# Supplementary Note: Mutations in a Minibinder Against a HotDog ACOT-Type Domain Protein

The surface covered by the binder combined one face of a helix, the edge of a β-strand and the loops around them. It belonged to the target, a HotDog ACOT-type domain-containing protein from Bacillota. HotDog-fold proteins of this type are typically acyl-CoA thioesterases, enzymes that cleave fatty acyl groups from coenzyme A.

Target sequence: MIGVDRHIAAAHMVLGKDLNPHGTLFAGQAVSYMIECGFLAVQSFLHSSHIVCLGVDGLRFLRPVHKENTIQLDSLIVYAGTASVGVYVQLLIAGGGRQAAEGFVSFVCIDEQTGQSRPHGMILTSLSGNEKKLQDMYMTYKGMTR

Starting binder, a 65-residue minibinder: MKIKKFKDKRGRELLAIAFEEDGWTNLIIYNPKSGSYNQFSFADEMSFEDLEKFVKKIIELVKFN

Here is the predicted structure of the unmutated complex.
């Protein structure tokens, strides 16, 4: 299997409509950006748009994002099951690389005719030490051992 | 600790469980029918109104099954 791109990065402006009354990015909108970035990584990995988000795990909001900030989202595929794909996503404040949020998002490949899960046929290979650490964290959140 | 019930547009009943621990606000959105849940942690204090708004947004984004 030739190397598969497992990483997606995206930049966003923080828009006034997406702020809470205190002038910081609404956490729900941040999650929306994070899921979208994860979706793009999975779409690229599977070469398919027939995927749905099943859930999020370990989502932590570490610091506020202000309207003057530009943000970067990074997603990295860390787990491939039979039909599922696990993605690590983080939200960084540009200019300093400070992490504002992080977490894991789970997706499943579906059969568009039946709406049921289907095997995607992909595997992860050649994980770095950091990628293995993230995979272990994901598997722990999902209750997977060994 | 606060617990509040929500319904999504599909009629699913979900429980939002919020509690403070070590300066963090923790939130669990739990589906008692399936046993699935999602957990969120915030380093800053979250008002009750902000948590409710967040919960409503999450149940639109995540398909609990």
């Amino acid at each position: 299997m030739i190397g598969v791109d497992r990483h997606i990065a995206a930049a966003h402006m923080v828009l006034g409509k997406d702020l809470n009354p205190h002038g910081t990015l609404f956490a729900g909108q941040a999650v929306s950006y994070m899921i979208e970035c994860g979706f793009l990584a999975v779409q690229s990995f599977l070469h398919s748009s027939h995927i749905v988000c099943l859930g999020v795990d370990g989502l932590r909001f570490l610091r506020p994002v202000h309207k003057e900030n530009t943000i970067q989202l990074d997603s990295l595929i860390v787990y491939a099951g039979t039909a599922s794909v696990g993605v690590y996503v983080q939200l960084l404040i540009a200019g300093g690389g400070r992490q504002a949020a992080e977490g894991f998002v789970s997706f499943v490949c579906i059969d568009e005719q039946t709406g049921q899960s289907r095997p995607h046929g992909m595997i992860l290979t050649s994980l770095s030490g950091n990628e293995k650490k993230l995979q272990d964290m994901y598997m722990t959140y999902k209750g997977m051992t060994r | 600790m606060k617990i509040k019930k929500f319904k999504d547009k599909r009629g699913r009943e979900l429980l939002a469980i919020a509690f403070e621990e070590d300066g963090w606000t923790n939130l669990i959105i739990y589906n008692p029918k399936s046993g699935s849940y999602n957990q969120f942690s915030f380093a800053d204090e979250m008002s009750f109104e902000d948590l409710e708004k967040f919960v409503k947004k999450i149940i639109e984004l995540v398909k609990f099954n």

On the target, the helix contributed A27, G28, V31, S32 and I35, and the strands contributed V52 to G55 and V56 to F61, interrupted by a loop at G58. F26, L62 and P64 lay in flanking loops. The surface was largely greasy, with exposed backbone along the strand. In the starting model, binder strand 4 (N38 to A43) ran beside target residues V56 to F61, while binder helix 1 set F54, I58 and L61 against the target helix.

All structures and binding outcomes described here were computed; none was measured. Each candidate was compared with the parent, meaning the best design so far, and replaced it only if predicted to bind better.

## 1. A43→E

A43→E, in binder strand 4, gave a poorer predicted binder, and the parent was kept. A43 had paired backbone to backbone with target F61 and packed against target L62. The model did not place E43 reliably, so its new contacts are unknown. A likely reason is that a larger, negatively charged side chain suits the greasy L62 poorly.

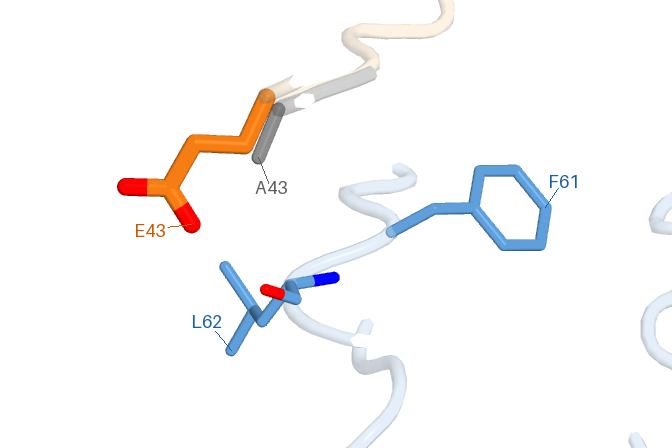
Close-up of A43→E beside target residues F61 and L62, with the old side chain in gray, the new one in orange and the target in blue. Throughout, dashed lines are the polar contacts of just the one model drawn; a bond that most other predictions lack is treated as absent in the text.

## 2. K63→L

K63→L, in the loop after helix 1, was predicted to be neutral, and the parent stayed as it was. K63 had formed a backbone-to-backbone hydrogen bond with target C53. L63 lost that bond and only brushed C53, L54 and G55. The contacts alone do not show why this loss carried no predicted cost.

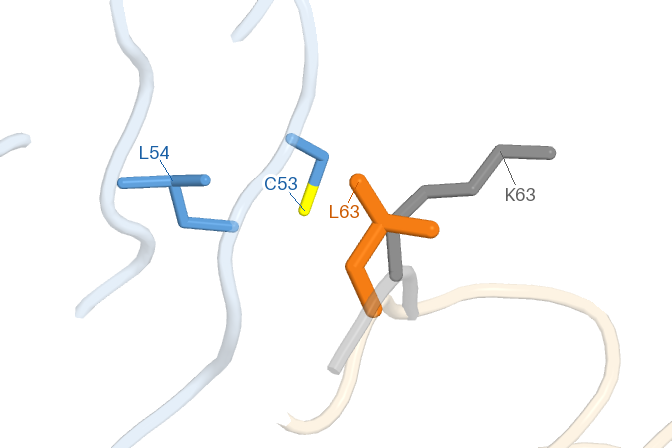
Close-up of K63→L near target residues C53 and L54.

## 3. Q39→T

Q39→T, in strand 4, was expected to enhance affinity by a large margin, and T39 was carried forward. Q39 had made only light contact with target V56, G58 and L59. T39 paired through its backbone with G58 and L59, and its side chain hydrogen-bonded to the backbone of G58. Nearby, binder N38 also came to pack on G55. The gain plausibly reflects a short polar side chain that fits close to the target strand.

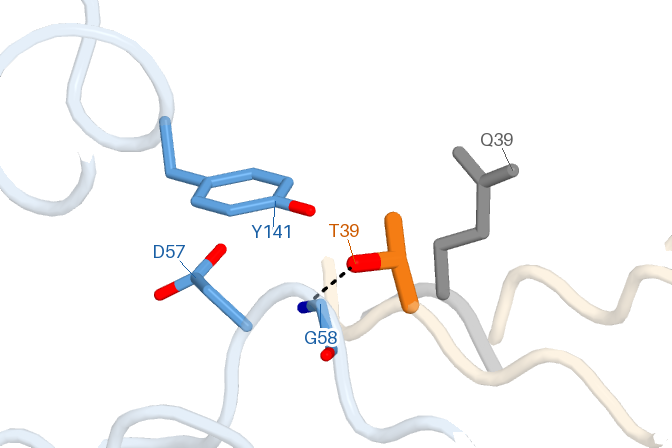
Close-up of Q39→T with target residues D57, G58 and Y141.

## 4. K57→L

With K57→L, in helix 1, predicted binding was far weaker, and K57 was retained. The lysine had packed along target F26 and G28. L57 had no dependable placement in the model. Leucine is shorter and uncharged, and either difference might matter, but the contacts do not settle which.

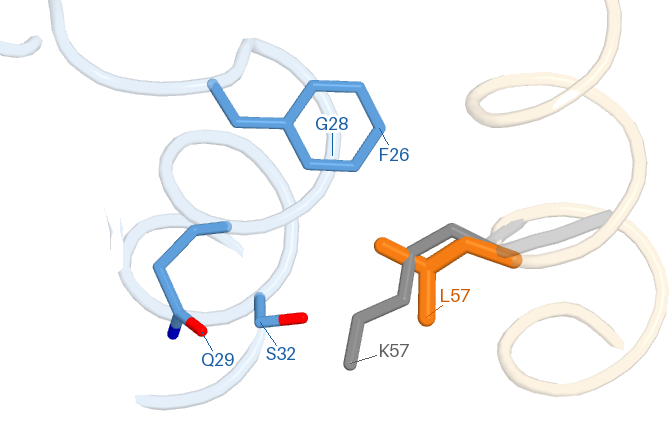
Close-up of K57→L facing target residues F26, G28, Q29 and S32.

## 5. L61→A

L61→A, near the end of helix 1, was predicted to be strongly deleterious, leaving the parent unchanged. L61 had packed against V31, S32 and I35 on the target helix. The position of A61 was not modelled with confidence. Alanine is much smaller, so the likeliest explanation is lost greasy contact with V31 and I35.

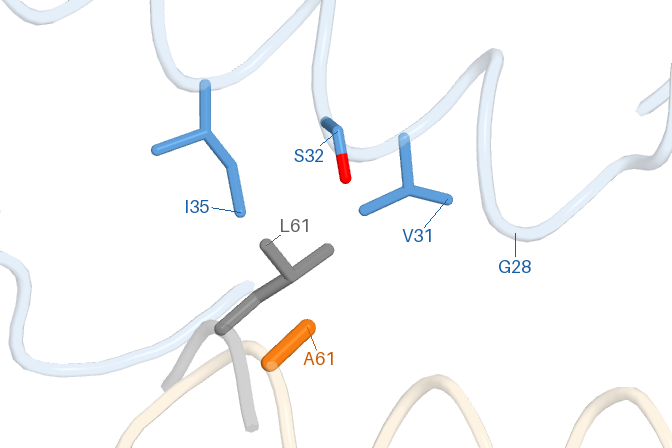
Close-up of L61→A against target residues G28, V31, S32 and I35.

## 6. Y37→T

Y37→T, at the start of the strand 4 contact region, made a better predicted binder, and T37 joined T39 in the parent. Y37 had lightly touched target V56, D57 and Y141; T37 kept only the light contacts with V56 and D57. N38 also lost its packing on G55. Contacts therefore shrank while predicted binding improved, and they do not explain the gain.

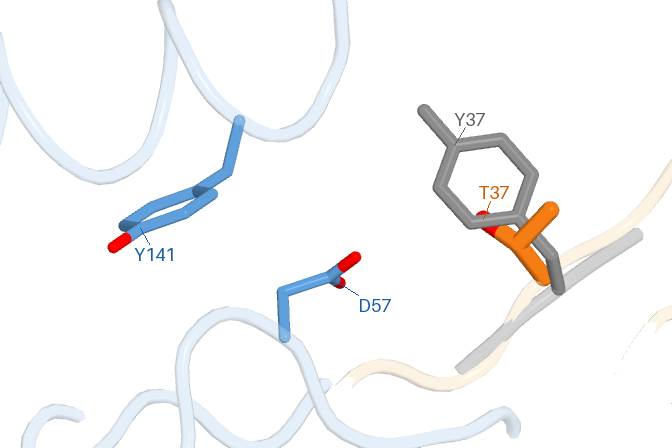
Close-up of Y37→T near target residues D57 and Y141.

## 7. N38→I + T39→N + F40→Q + K63→G

The combination N38→I + T39→N + F40→Q + K63→G was expected to reduce affinity greatly, and none of it was kept. N38 had packed on target V56 and hydrogen-bonded through its side chain to that residue's backbone; I38 only grazed V56. N39 lost the backbone pairing of T39 with V56, G58 and L59, along with its side-chain bond to G58. Q40 still packed on L59 but no longer on V56, and G63 gave up a light contact with C53. Binder V62 gained packing on V56. The likely cause is the broad loss of strand contacts, though the share of each mutation cannot be separated.

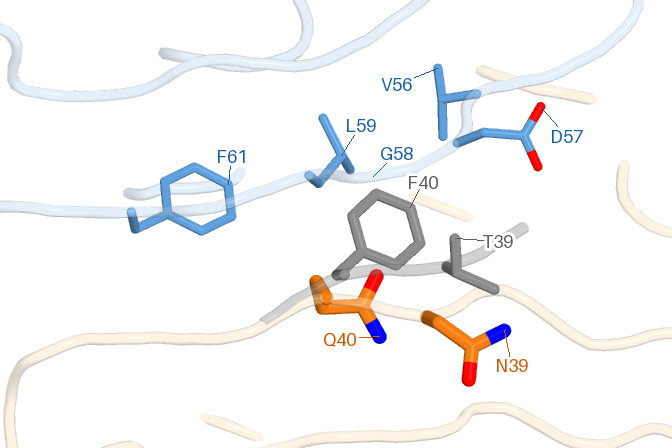
Close-up of T39→N and F40→Q along target residues V56, D57, G58, L59 and F61.

## 8. S41→T + F42→L + K57→L + L61→G

The candidate carrying S41→T + F42→L + K57→L + L61→G was a much poorer predicted binder, so the parent stood. S41 had paired by backbone with target L59 and F61, F42 had packed on F61, K57 on F26 and G28, and L61 on V31, S32 and I35. None of the four replacements was placed confidently. K57→L had already been strongly unfavorable alone, and L61→G removes even more bulk than L61→A, so the helix changes could account for the result. The effects of S41→T and F42→L remain unresolved.

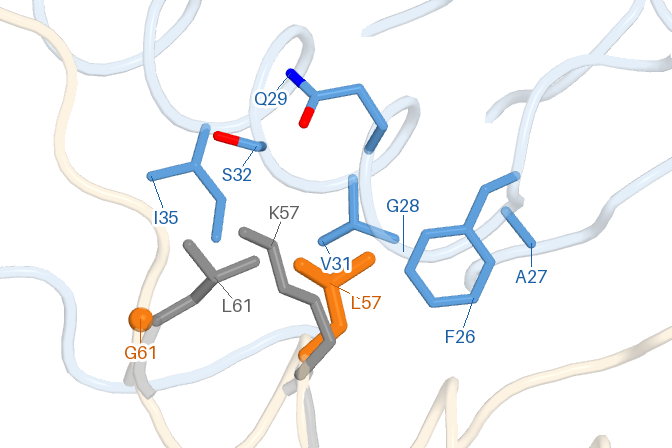
Close-up of L61→G and K57→L, with the variant laid onto the earlier design's pose, near target residues F26, A27, G28, Q29, V31, S32 and I35.

## 9. T39→Q

T39→Q, which restored the starting residue in strand 4, was predicted to be deleterious, and T39 stayed. T39 had paired by backbone with target V56, G58 and L59 and had used its side chain to hydrogen-bond to the backbone of G58. Q39 kept only the backbone pairing with L59. Glutamine is also polar, so its greater length is a plausible reason for the poorer fit.

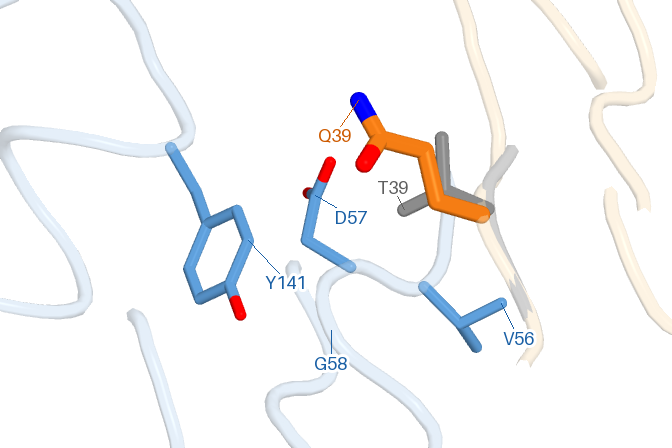
Close-up of T39→Q with target residues V56, D57, G58 and Y141.

## 10. K53→I

K53→I, at the start of the helix 1 contact region, was predicted to make almost no difference, and K53 was kept. Both lysine and isoleucine packed on target F26, and N38 regained packing on G55. The preserved contact with F26 probably explains the small effect.

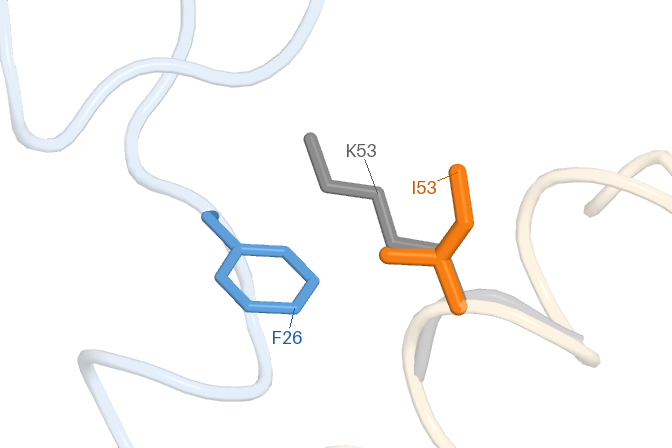
Close-up of K53→I beside target residue F26.

## 11. F54→A

For F54→A, in helix 1, predicted binding was far weaker, and the parent was not replaced. F54 had packed on target A27, G28, V31 and F61, joining the target's helix to its strand. A54 could not be placed confidently. The probable reason is the loss of a large aromatic side chain from a greasy site.

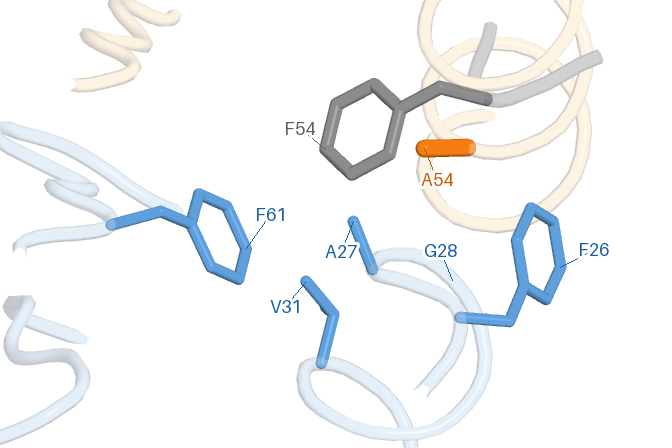
Close-up of F54→A among target residues F26, A27, G28, V31 and F61.

## 12. W24→Y + T37→Y + A43→V + F64→I

Together, W24→Y + T37→Y + A43→V + F64→I were predicted to be strongly deleterious, and all four were dropped. W24, in strand 3, had packed on target R60 and L62, whereas Y24 only skimmed them. Y37 touched D57 lightly but not V56. V43 kept both the backbone pairing with F61 and the packing on L62. I64 lost the packing of F64 on V52, and T39 lost its backbone pairing with V56. Weakened contacts at positions 24 and 64 may have contributed, but the mutations were not tested separately.

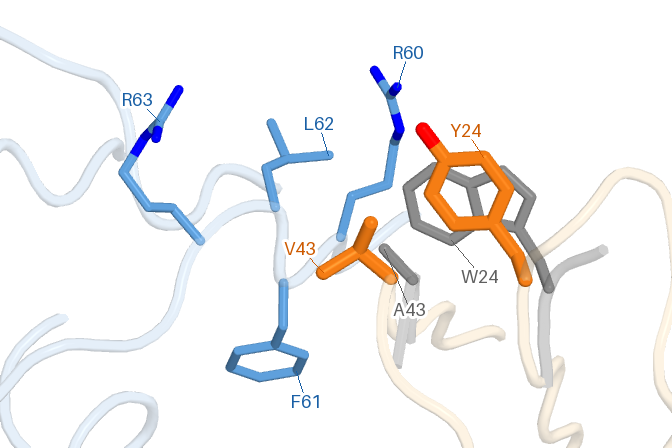
Close-up of A43→V and W24→Y near target residues R60, F61, L62 and R63.

## 13. N38→S

N38→S, in strand 4, was predicted to be beneficial, and S38 entered the parent. Like N38, S38 packed on target V56 and used its side chain to hydrogen-bond to the backbone of V56. Elsewhere, binder V62 shifted its packing from G55 to L54. Serine thus did the same job with a smaller polar side chain, but the contacts do not show why it was preferred.

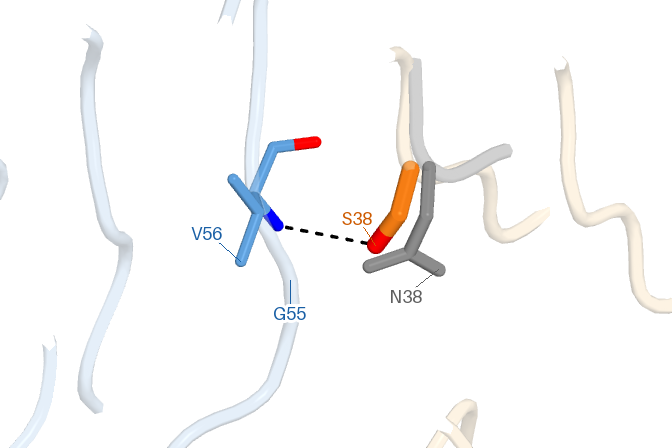
Close-up of N38→S with target residues G55 and V56.

## 14. K53→A

K53→A, in helix 1, was about level with the parent in predicted binding, so K53 remained. A53 still packed on target F26, as the lysine had, and binder D50 gained a hydrogen bond to target H22. Continued contact with F26 may again explain why so little changed.

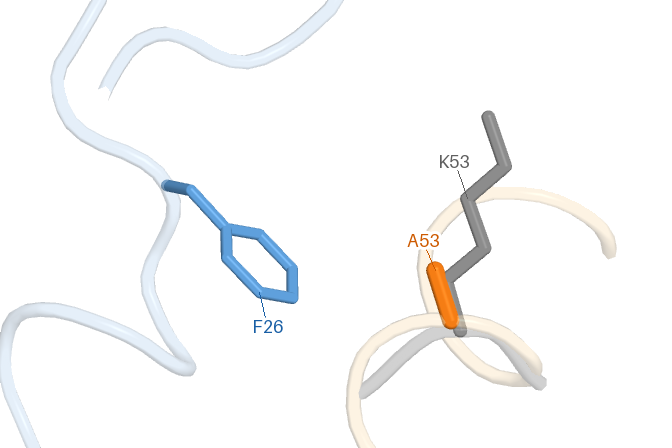
Close-up of K53→A beside target residue F26.

## 15. F42→H

F42→H, in strand 4, was expected to reduce affinity severely, and F42 was retained. The phenylalanine had packed on target F61. The model gave no trustworthy position for H42. Histidine is aromatic too but more polar, which probably makes it a weaker partner for F61.

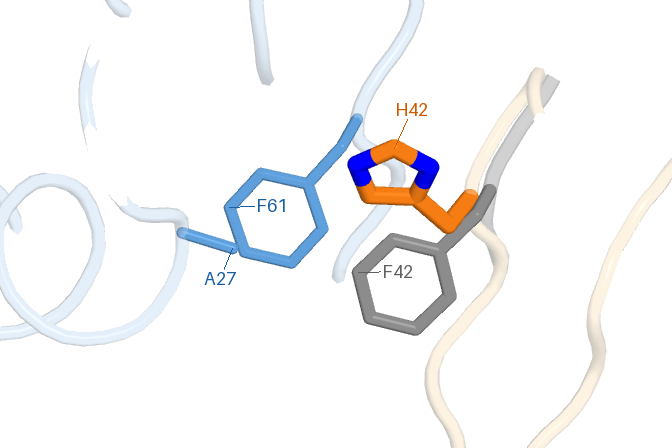
Close-up of F42→H near target residues A27 and F61.

## 16. N65→S

N65→S, at the binder's last residue, was predicted to be neutral, and the parent was left alone. Both asparagine and serine made only slight contact with target L54. With so little interface at stake, a small effect is unsurprising.

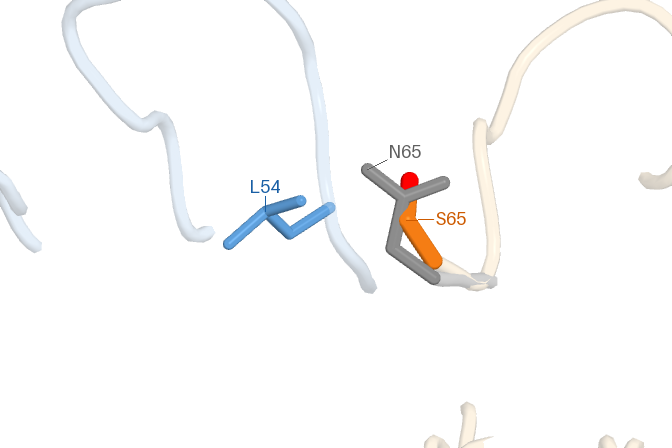
Close-up of N65→S near target residue L54.

## 17. R10→K + N26→H + E52→D + K63→D

The set R10→K + N26→H + E52→D + K63→D gave a better predicted binder, and all four mutations were carried forward. Positions 10, 26 and 52 made no steady contact with the target before or after. D63 kept the packing of K63 on target V52 and its backbone-to-backbone hydrogen bond with C53. Binder M46, itself unchanged, gained packing on F61, R63 and P64. That new contact may have helped, but no single mutation can be credited.

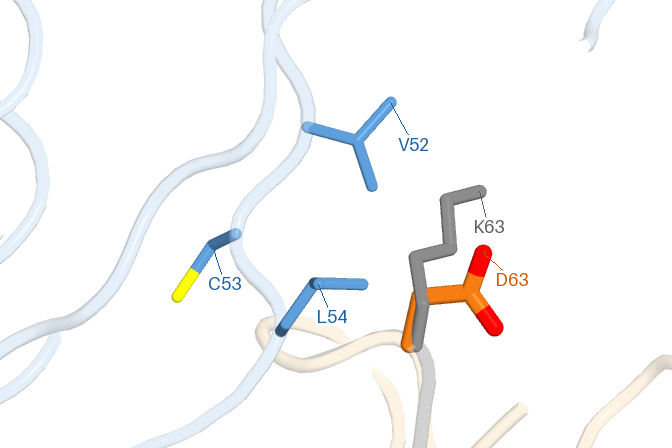
Close-up of K63→D with target residues V52, C53 and L54.

## 18. T39→L

T39→L, in strand 4, was predicted to weaken binding greatly, and T39 was kept. L39 still paired by backbone with target V56 and L59 but lost the pairing with G58 and the side-chain hydrogen bond to its backbone. W24 also stopped packing on R60, and M46 on F61 and R63. Leucine cannot form a side-chain hydrogen bond, which probably accounts for part of the loss.

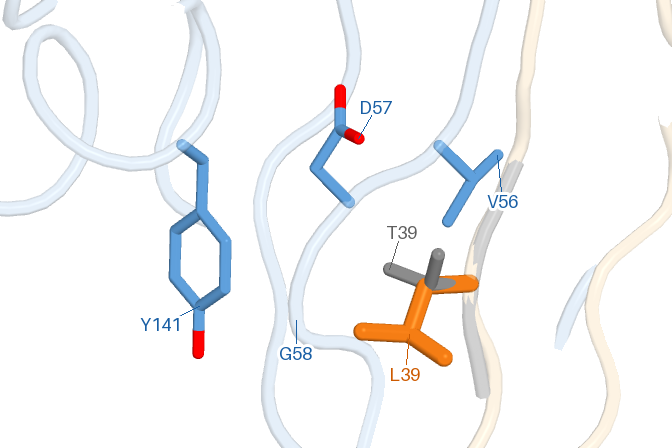
Close-up of T39→L with target residues V56, D57, G58 and Y141.

## Final design and what the target wants

The best design was therefore the parent from section 17, carrying R10→K, N26→H, Y37→T, N38→S, Q39→T, E52→D and K63→D. It was predicted to bind far more strongly than the starting design.

Final binder sequence: MKIKKFKDKKGRELLAIAFEEDGWTHLIIYNPKSGSTSTFSFADEMSFEDLDKFVKKIIELVDFN

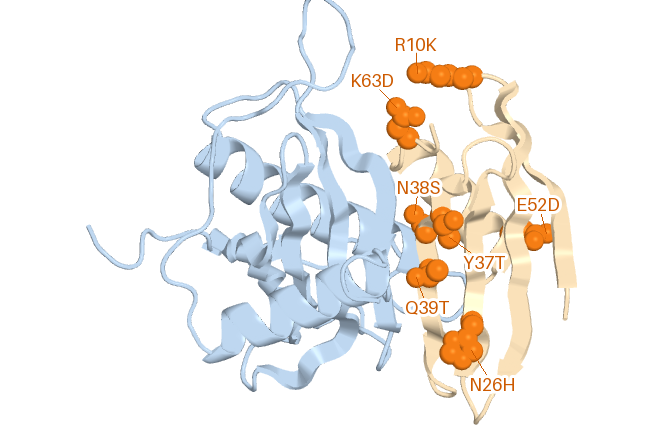
The whole final complex, with the target in pale blue, the binder in pale orange and the side chains that differ from the start shown as orange spheres.

Along the target strand, the predictions favored short polar side chains on the binder. Threonine at position 39 was the clearest case: glutamine and leucine were each worse there, and asparagine appeared only in a failed combination. At position 38, serine was preferred to asparagine, and both bonded to the V56 backbone. Threonine was preferred to tyrosine at position 37, for reasons the contacts left open.

The greasy parts of the target called for bulk. The predictions favored phenylalanine at 54 and 42, facing F61, and leucine at 61, against V31 and I35. Trimming F54 or L61 to alanine, or changing F42 to histidine, was costly. W24 and F40 also packed on the target, but they were changed only within combinations, so their individual importance is less certain.

Greasiness was not enough everywhere. Lysine was strongly favored over leucine at position 57, near F26 and G28, while position 53, also on F26, tolerated lysine, isoleucine or alanine. At position 43, beside L62, the predictions advised against glutamate; valine kept the contacts there but was tested only in a failed group.

The chain end was more forgiving. Position 65 accepted serine, and position 63 accepted leucine; aspartate at 63 arrived with an improved group, so its own value is unknown. Overall, the predictions favored keeping the large greasy anchors and K57, placing short polar residues beside the target strand, and avoiding a negative charge next to L62.